Side-chain changes in a minibinder against an actinomycete nucleoid-associated protein

The surface covered by the binder is mostly helical. It runs along the target's N-terminal helix, where hydrophobic side chains lie among glutamines, and extends to a leucine-bearing stretch nearer the C terminus. The target is the nucleoid-associated protein SAMN05421810_10366 from Actinomycetes, and the 72-residue minibinder meets it mainly through its second and third helices. All structures are predicted, and effects on binding are computed from them rather than measured.

Target sequence: MPDMQQILQQAQKMQEQLLAAQQELAETEVTGSAGGGLVTATVSGGLELKSLAIDPKVVDPEDTETLADLVVAAVRDATASAQKLTEEKLGPLAGGLGGGMPDLGGLGLPGQ

Starting binder sequence: SEAMKERLQRKIRERVEDLKAIRRRLRTPKLKDITVMIIGFLQQALEIADTEEGLRLILRFAELSVAALKNS

Computed backbone of the complex, before any changes:
Amino acid sequence: MPDMQQILQQAQKMQEQLLAAQQELAETEVTGSAGGGLVTATVSGGLELKSLAIDPKVVDPEDTETLADLVVAAVRDATASAQKLTEEKLGPLAGGLGGGMPDLGGLGLPGQ
Amino acid sequence: SEAMKERLQRKIRERVEDLKAIRRRLRTPKLKDITVMIIGFLQQALEIADTEEGLRLILRFAELSVAALKNS
Repeated sequence: MPDMQQILQQAQKMQEQLLAAQQELAETEVTGSAGGGLVTATVSGGLELKSLAIDPKVVDPEDTETLADLVVAAVRDATASAQKLTEEKLGPLAGGLGGGMPDLGGLGLPGQ
Repeated sequence: SEAMKERLQRKIRERVEDLKAIRRRLRTPKLKDITVMIIGFLQQALEIADTEEGLRLILRFAELSVAALKNS
């Protein structure tokens, strides 16, 4: 059973890692596209939509449904990329938790 | 003081409940696993930490964890 000093040192290390990851995610933009590039969405690592780039070729006043579908698809693609980036930036926390404390994951919450 | 420590402990438990709710709606298995590990750590820390300074540090970590994961 870890003592209080070990718990507090681990919490401080993980706080530094979380803060750094949060700052990197907020400052990082990822893109997604649909229609072979006709619509490109830019989101932050925090999933804030920053911009849309729409090729005029897909802009048709008599067919707005196609444009809307492409926007949704481009945003979905950008969101998937941002979630993958979040996994990459938060991954070191799993190593810190597992490496610093014996049997922590097995004792707390198996199979969830 | 004891009243402050109890308040900090209650706030930490509230953040644990926030993390449990976040975990249920996460779609990414690796983020779910990270969230579970953080929850387990916080529950262990609540059993061990018994000073105001220690509890404030644990609460700060819990708050940062909620912030990092709620937009995922």

Each design alters the parent sequence, meaning the best binder so far, and is compared with it. Changes carry forward only when predicted binding improves.

Ala68Ile replaces a small residue on the binder's third helix that touches target Gln22. Predicted affinity increases, and the change enters the parent sequence. Isoleucine keeps that contact and reaches target Leu18 and Leu90, while binder Ile38 now meets target Leu93. The larger side chain probably fills a hydrophobic space between the two target segments.

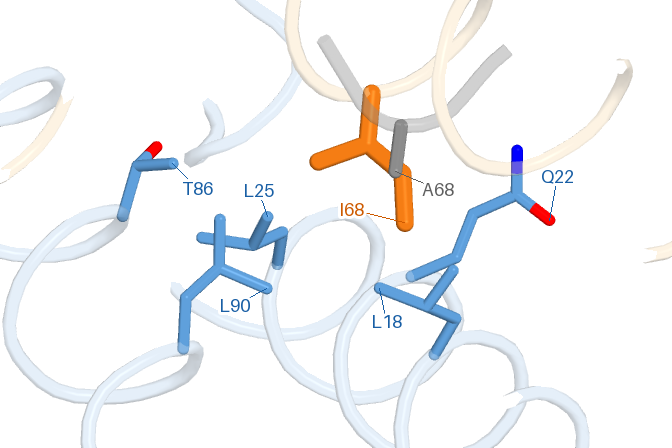
Ala68Ile, with the old side chain in gray, the new one in orange, and target residues including Leu18, Gln22 and Leu90 in blue. Each close-up shows one of several predicted models, with close polar atoms joined by dashes; a bond that most other predictions lack is treated as absent in the text.

Val36Asn + Phe41Tyr alters the second helix, where Val36 touches target Leu109 and Phe41 lies against target Ile7, Gln10, Ala11, Met14 and Leu97. The design is predicted to bind about as tightly as the parent sequence. Asn36 makes no lasting contact, whereas Tyr41 keeps the ring's partners and hydrogen-bonds to the backbone of Ile7 and Ala11. Preserved aromatic packing may matter more than the added bonds.

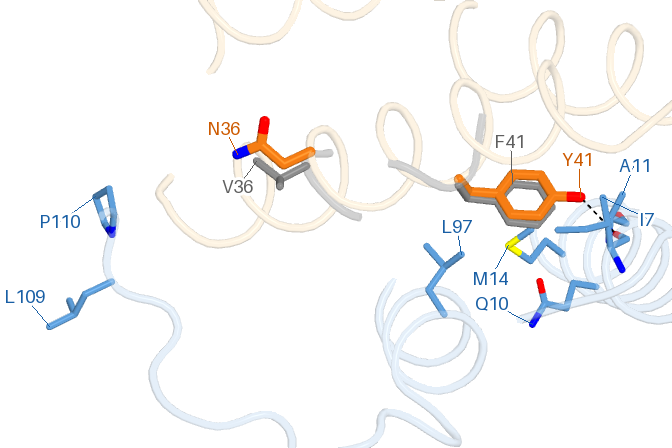
Val36Asn + Phe41Tyr with target Ile7, Gln10, Ala11, Met14, Leu97 and Leu109.

Asp33Lys reverses the charge of a second-helix residue that only grazes target Leu107. Predicted affinity is essentially unchanged. Lysine finds no steady partner, which suggests that charge matters little at this edge of the interface.

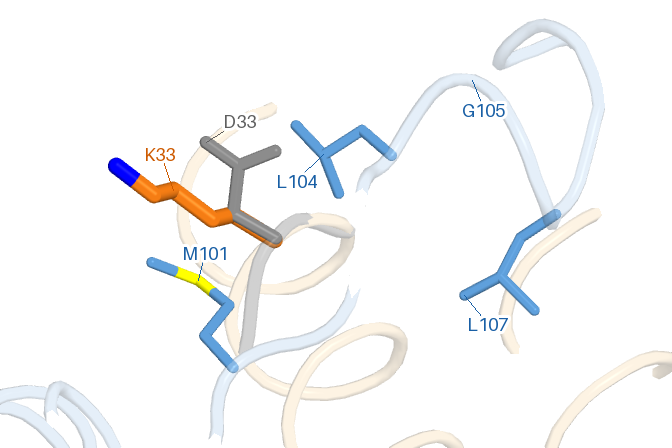
Asp33Lys with target Met101, Leu104 and Leu107.

Arg60Thr shortens a third-helix side chain resting against target Gln15. The change is predicted neither to stabilize nor to destabilize the complex appreciably. Threonine hardly reaches Gln15, so the arginine's contact appears dispensable.

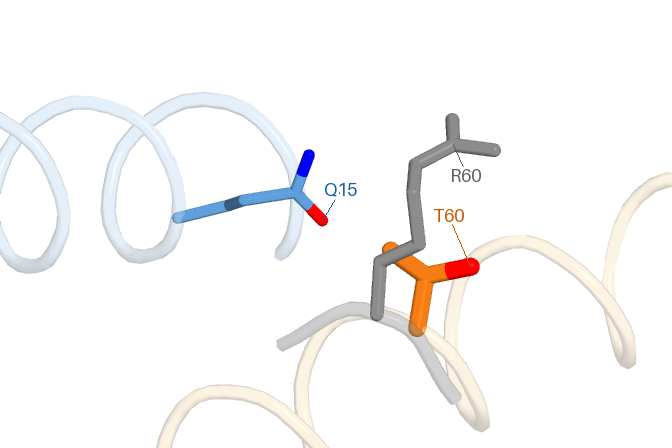
Arg60Thr with target Gln15.

In Gly40Trp + Phe41Ser, a glycine without regular target contact changes together with the ring that spans target Ile7, Met14 and Leu97. Predicted affinity decreases sharply, and no reliable bound arrangement emerges. Serine probably cannot replace the ring's hydrophobic surface, although the bulky tryptophan may also interfere.

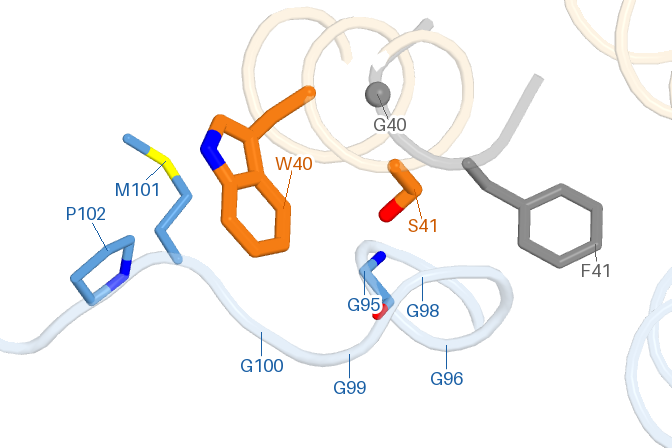
Gly40Trp + Phe41Ser with target Gly95, Gly96 and Gly98 through Pro102.

Ile38Val removes one carbon from the second-helix residue touching target Leu93. The design is predicted to bind far more weakly. Valine meets target Met14 instead, the binder shifts, and target Glu87 loses its hydrogen bond to binder Thr28 and its packing with binder Thr28 and Leu31. Isoleucine's full length may help set how the binder sits.

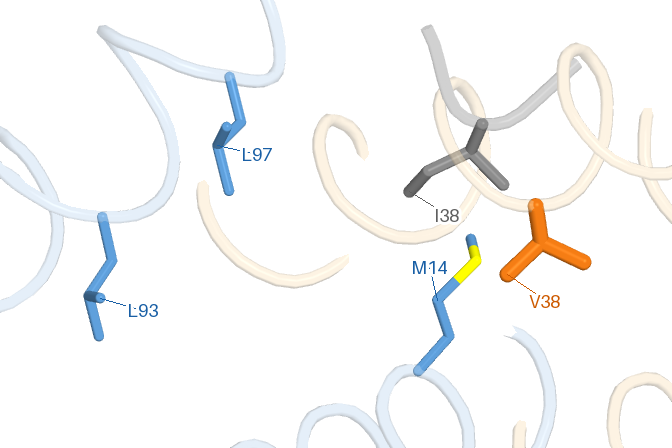
Ile38Val with target Met14, Leu93 and Leu97.

Ile34Gln places an amide one helical turn earlier, where isoleucine leans on target Leu90. This is predicted to destabilize the complex severely, leaving the binder's placement uncertain. A likely cause is the cost of burying a polar group against leucine, whose side chain offers no hydrogen bond in return.

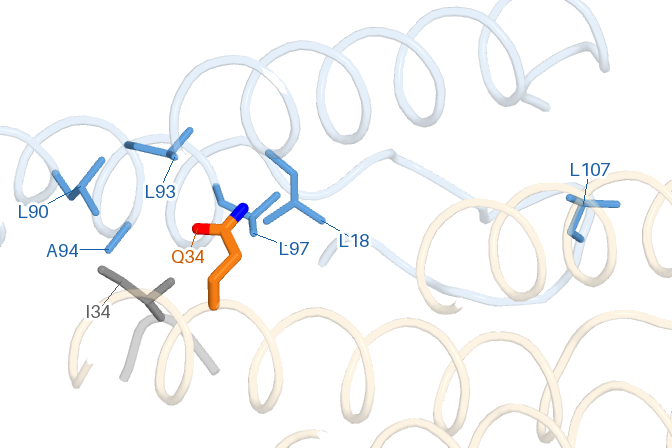
Ile34Gln with target Leu18, Leu90, Leu93, Ala94 and Leu97.

Phe61Tyr adds a hydroxyl to a third-helix ring lying against target Met14, Gln15 and Leu18. A large decrease in predicted affinity follows. With no dependable model of the complex, the cause can only be inferred: the site may lack room for a longer side chain with a polar tip.

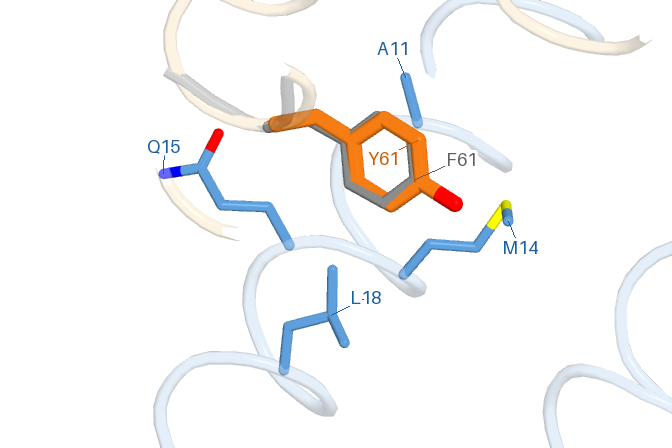
Phe61Tyr with target Ala11, Met14, Gln15 and Leu18.

Leu31Arg + Leu64Glu puts a charge on each contacting helix. In the parent sequence, Leu31 touches target Glu87, and Leu64 touches target Leu18 and Leu19. The design is predicted to bind much more weakly and cannot be placed with confidence. Arginine could in principle pair with Glu87, but glutamate is poorly matched to leucines; either change may be responsible.

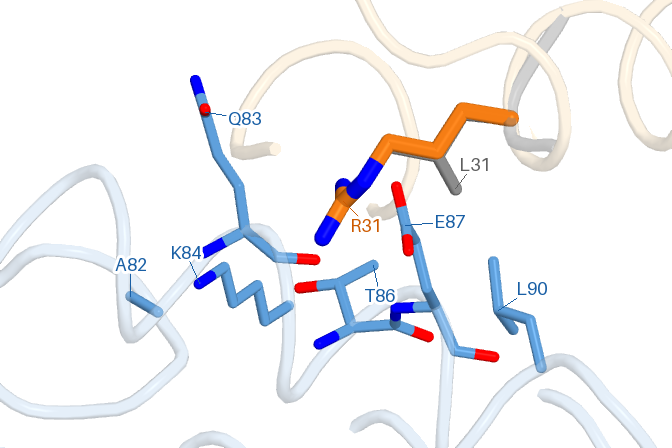
Leu31Arg, with the variant laid onto the earlier design's pose, beside target Thr86, Glu87 and Leu90.

Val36Arg + Ser72Arg replaces the valine beside target Leu109 and the terminal serine, whose backbone hydrogen-bonds to target Gln83. The pair is predicted to stabilize the complex, and both changes join the parent sequence. Arg36 only brushes target Leu109 and Pro110. Arg72 keeps the Gln83 bond, lies along target Thr86, and hydrogen-bonds to it and to the backbone of target Gly45. Greater reach at position 72 is a plausible explanation, though this design does not isolate it.

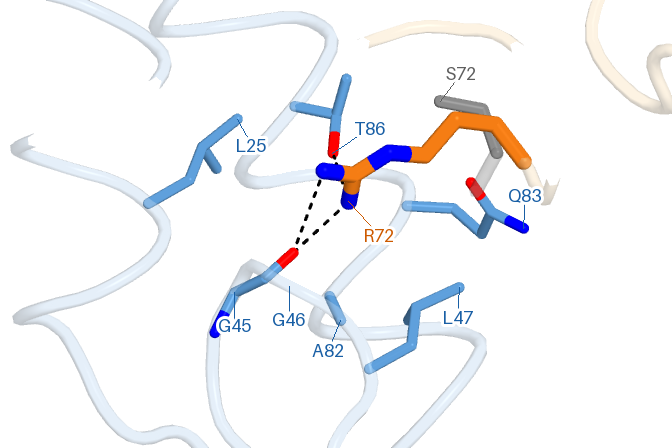
Ser72Arg with target Gly45, Leu47, Gln83 and Thr86.

Arg36Ala + Met37Lys changes that lightly engaged Arg36 and its neighbour, which covers target Ala94 and Leu97. Predicted affinity stays about level, so neither change is kept. Ala36 is out of steady contact, while Lys37 retains both of methionine's partners, presumably using its hydrocarbon stem as a substitute.

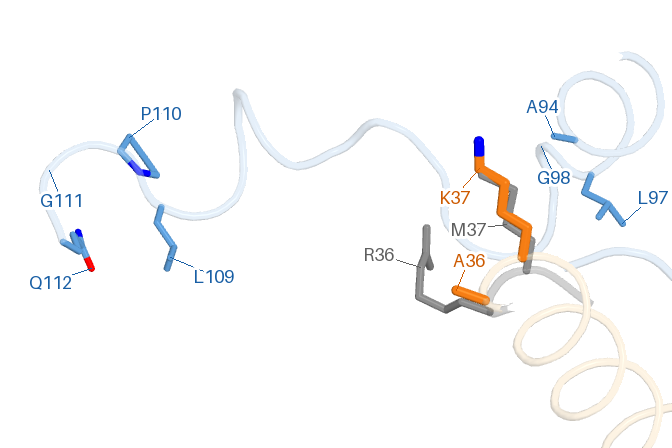
Arg36Ala + Met37Lys with target Ala94, Leu97, Leu109 and Pro110.

Ile34Met + Ile38Arg replaces the isoleucines facing target Leu90 and Leu93, respectively. Together they are predicted to destabilize the complex greatly, and no trustworthy contacts can be assigned. Burying arginine's charge among leucines is a likely penalty, though flexible methionine may also fit less well than isoleucine.

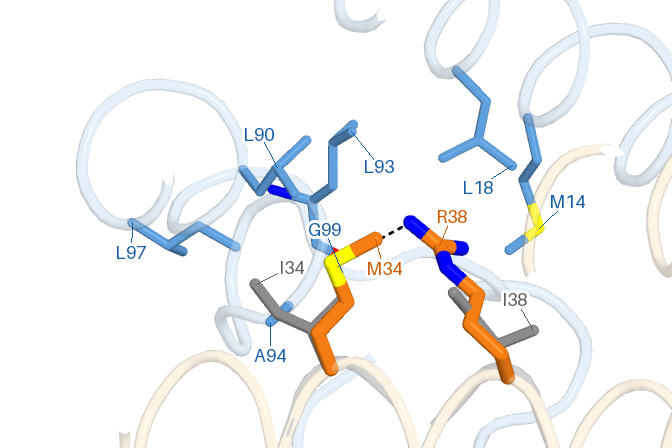
Ile34Met + Ile38Arg with target Met14, Leu18, Leu90, Leu93 and Leu97.

Phe41Gln + Ile68Leu alters both the ring set among target Ile7, Ala11, Met14 and Leu97 and the isoleucine bridging target Leu18, Gln22 and Leu90. Predicted affinity decreases steeply, and the bound geometry is unresolved. As in the design containing Ser41, loss of the ring is a reasonable suspect, but altered branching at position 68 cannot be excluded.

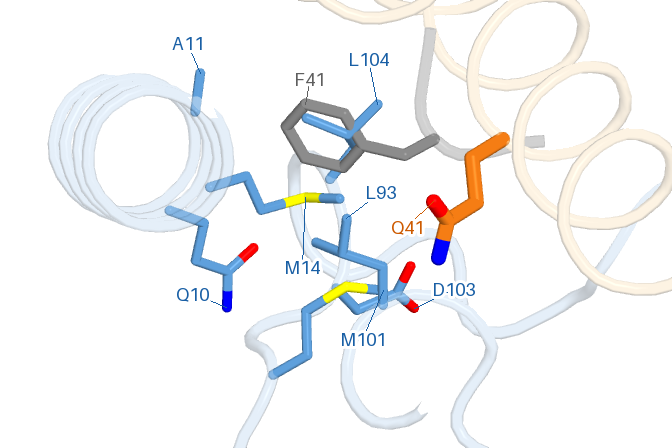
Phe41Gln with target Gln10, Ala11, Met14, Leu93 and Met101.

Phe61Val puts a small branched side chain in place of the ring against target Met14, Gln15 and Leu18. The design is predicted to bind more tightly and becomes the parent sequence. Valine touches target Ala11, Met14 and Gln15. Binder Leu57 and Arg60 gain contact with Gln15, and binder Leu69 with target Leu90, while binder Leu57 and Ile58 leave target Leu8. A compact nonpolar residue may let the helices settle together, consistent with the poor result for tyrosine.

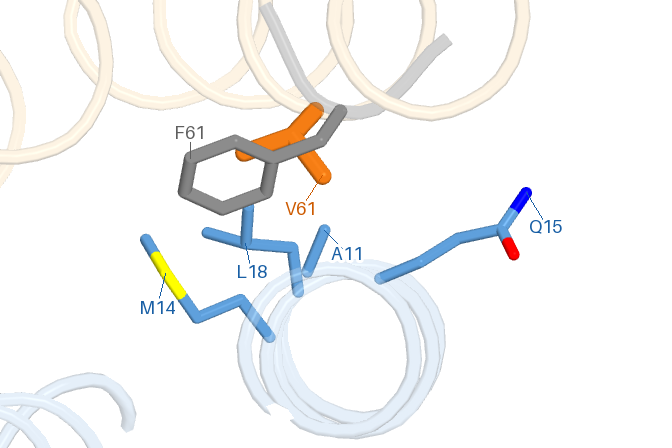
Phe61Val with target Ala11, Met14, Gln15 and Leu18.

Arg72Leu replaces the terminal side chain, which now lies against target Leu47, Gln83 and Thr86 and hydrogen-bonds to target Gly45 and Thr86. There is little difference in predicted affinity, and arginine stays. Leucine gives up the side-chain hydrogen bonds but preserves the packing and the backbone bond to Gln83, suggesting that covering this patch is sufficient.

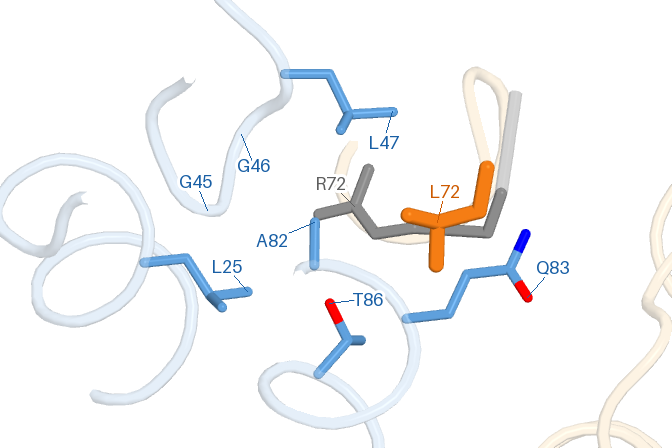
Arg72Leu with target Gly45, Leu47, Gln83 and Thr86.

Arg72His substitutes an imidazole ring for the same arginine, amid target Gly45, Leu47, Gln83 and Thr86. The design is predicted to bind with similar strength and is not carried forward. Histidine retains the packing and a hydrogen bond to Thr86, again implying that the bond to Gly45 is optional.

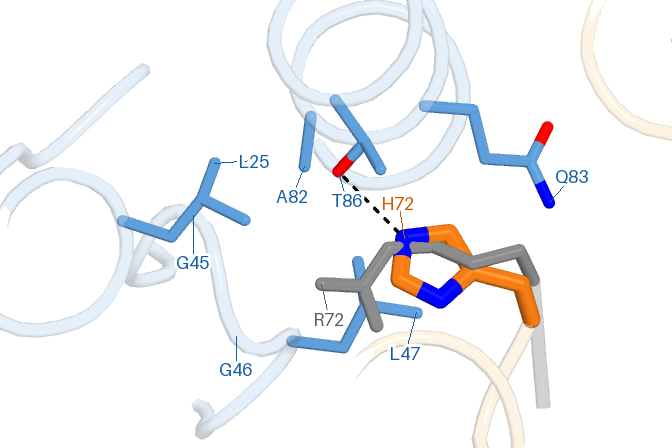
Arg72His with target Gly45, Leu47, Gln83 and Thr86.

Met37Val + Ser65Lys shortens the residue over target Ala94 and Leu97 and lengthens a third-helix serine in marginal contact with target Leu18. The combination is predicted to destabilize the complex strongly, with no well-defined binding mode. Valine may lack the reach shared by methionine and lysine at position 37, or Lys65 may push bulk and charge toward Leu18.

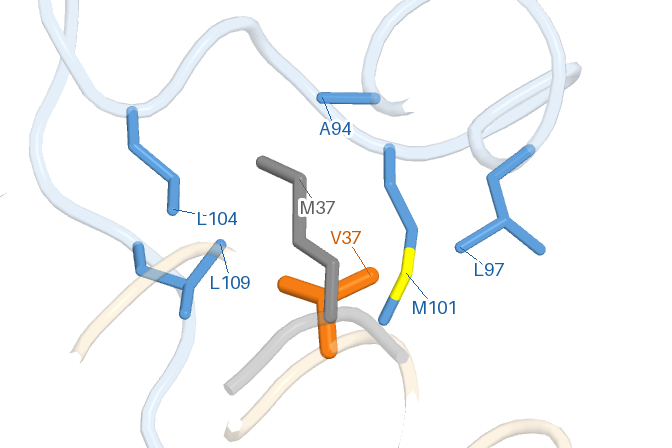
Met37Val with target Ala94, Leu97 and Met101.

Leu69Trp + Arg72Ser enlarges a third-helix residue touching target Leu90 and removes the arginine spread over target Leu47, Gln83 and Thr86. Predicted affinity decreases. Trp69 contacts Thr86 and Leu90, Ser72 scarcely reaches Leu47, and binder Ile68 trades target Leu18 and Leu90 for Leu25. Both displacement of Ile68 and reduced terminal packing could contribute.

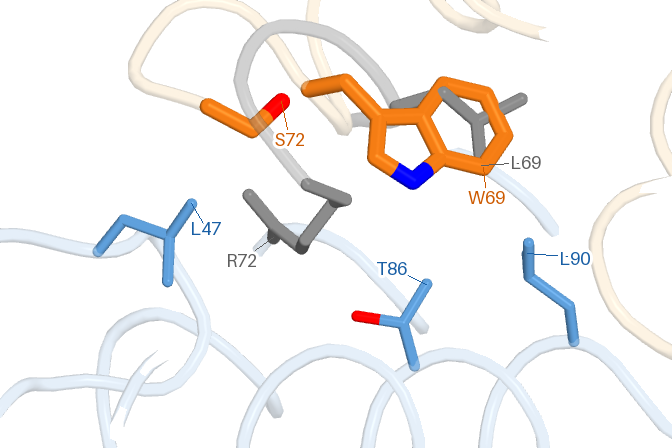
Leu69Trp + Arg72Ser, with the old binder laid onto the new pose, beside target Leu47, Thr86 and Leu90.

The best design overall carries Val36Arg + Phe61Val + Ala68Ile + Ser72Arg. Its interface is modelled with confidence, and it is predicted to bind far more tightly than the starting binder.

Final binder sequence: SEAMKERLQRKIRERVEDLKAIRRRLRTPKLKDITRMIIGFLQQALEIADTEEGLRLILRVAELSVAILKNR

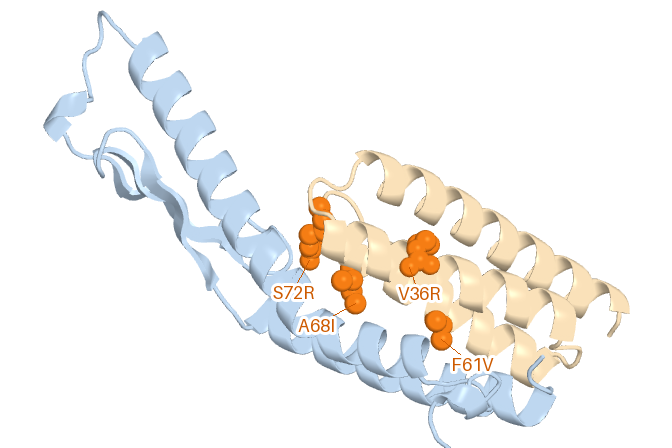
The whole final complex, with the target in pale blue, the binder in pale orange, and side chains that differ from the start as orange spheres.

Against this target, the predictions favor a closely fitted hydrophobic face across two binder helices. On the second helix, they favor isoleucine at 34 and 38, toward the target's leucines, and an aromatic ring at 41, between target Ile7, Met14 and Leu97. Position 37 appears to suit a long side chain such as methionine or lysine. On the third helix, they favor compact valine at 61 and isoleucine at 68, bridging target Leu18 and Leu90. Leucines at binder positions 31, 64 and 69 complete this face, although the evidence for them comes only from paired changes.

At binder position 72, arginine, leucine and histidine fare alike, so enough bulk to cover target Leu47, Gln83 and Thr86 seems more useful than any particular hydrogen bond. Binder positions 33, 36 and 60 appear permissive. The predictions disfavor shortening Ile38, placing a polar residue at 34 or tyrosine at 61, and, less certainly, removing the ring at 41 or introducing charge at 38, 64 or 65, where the binder faces the target's leucines.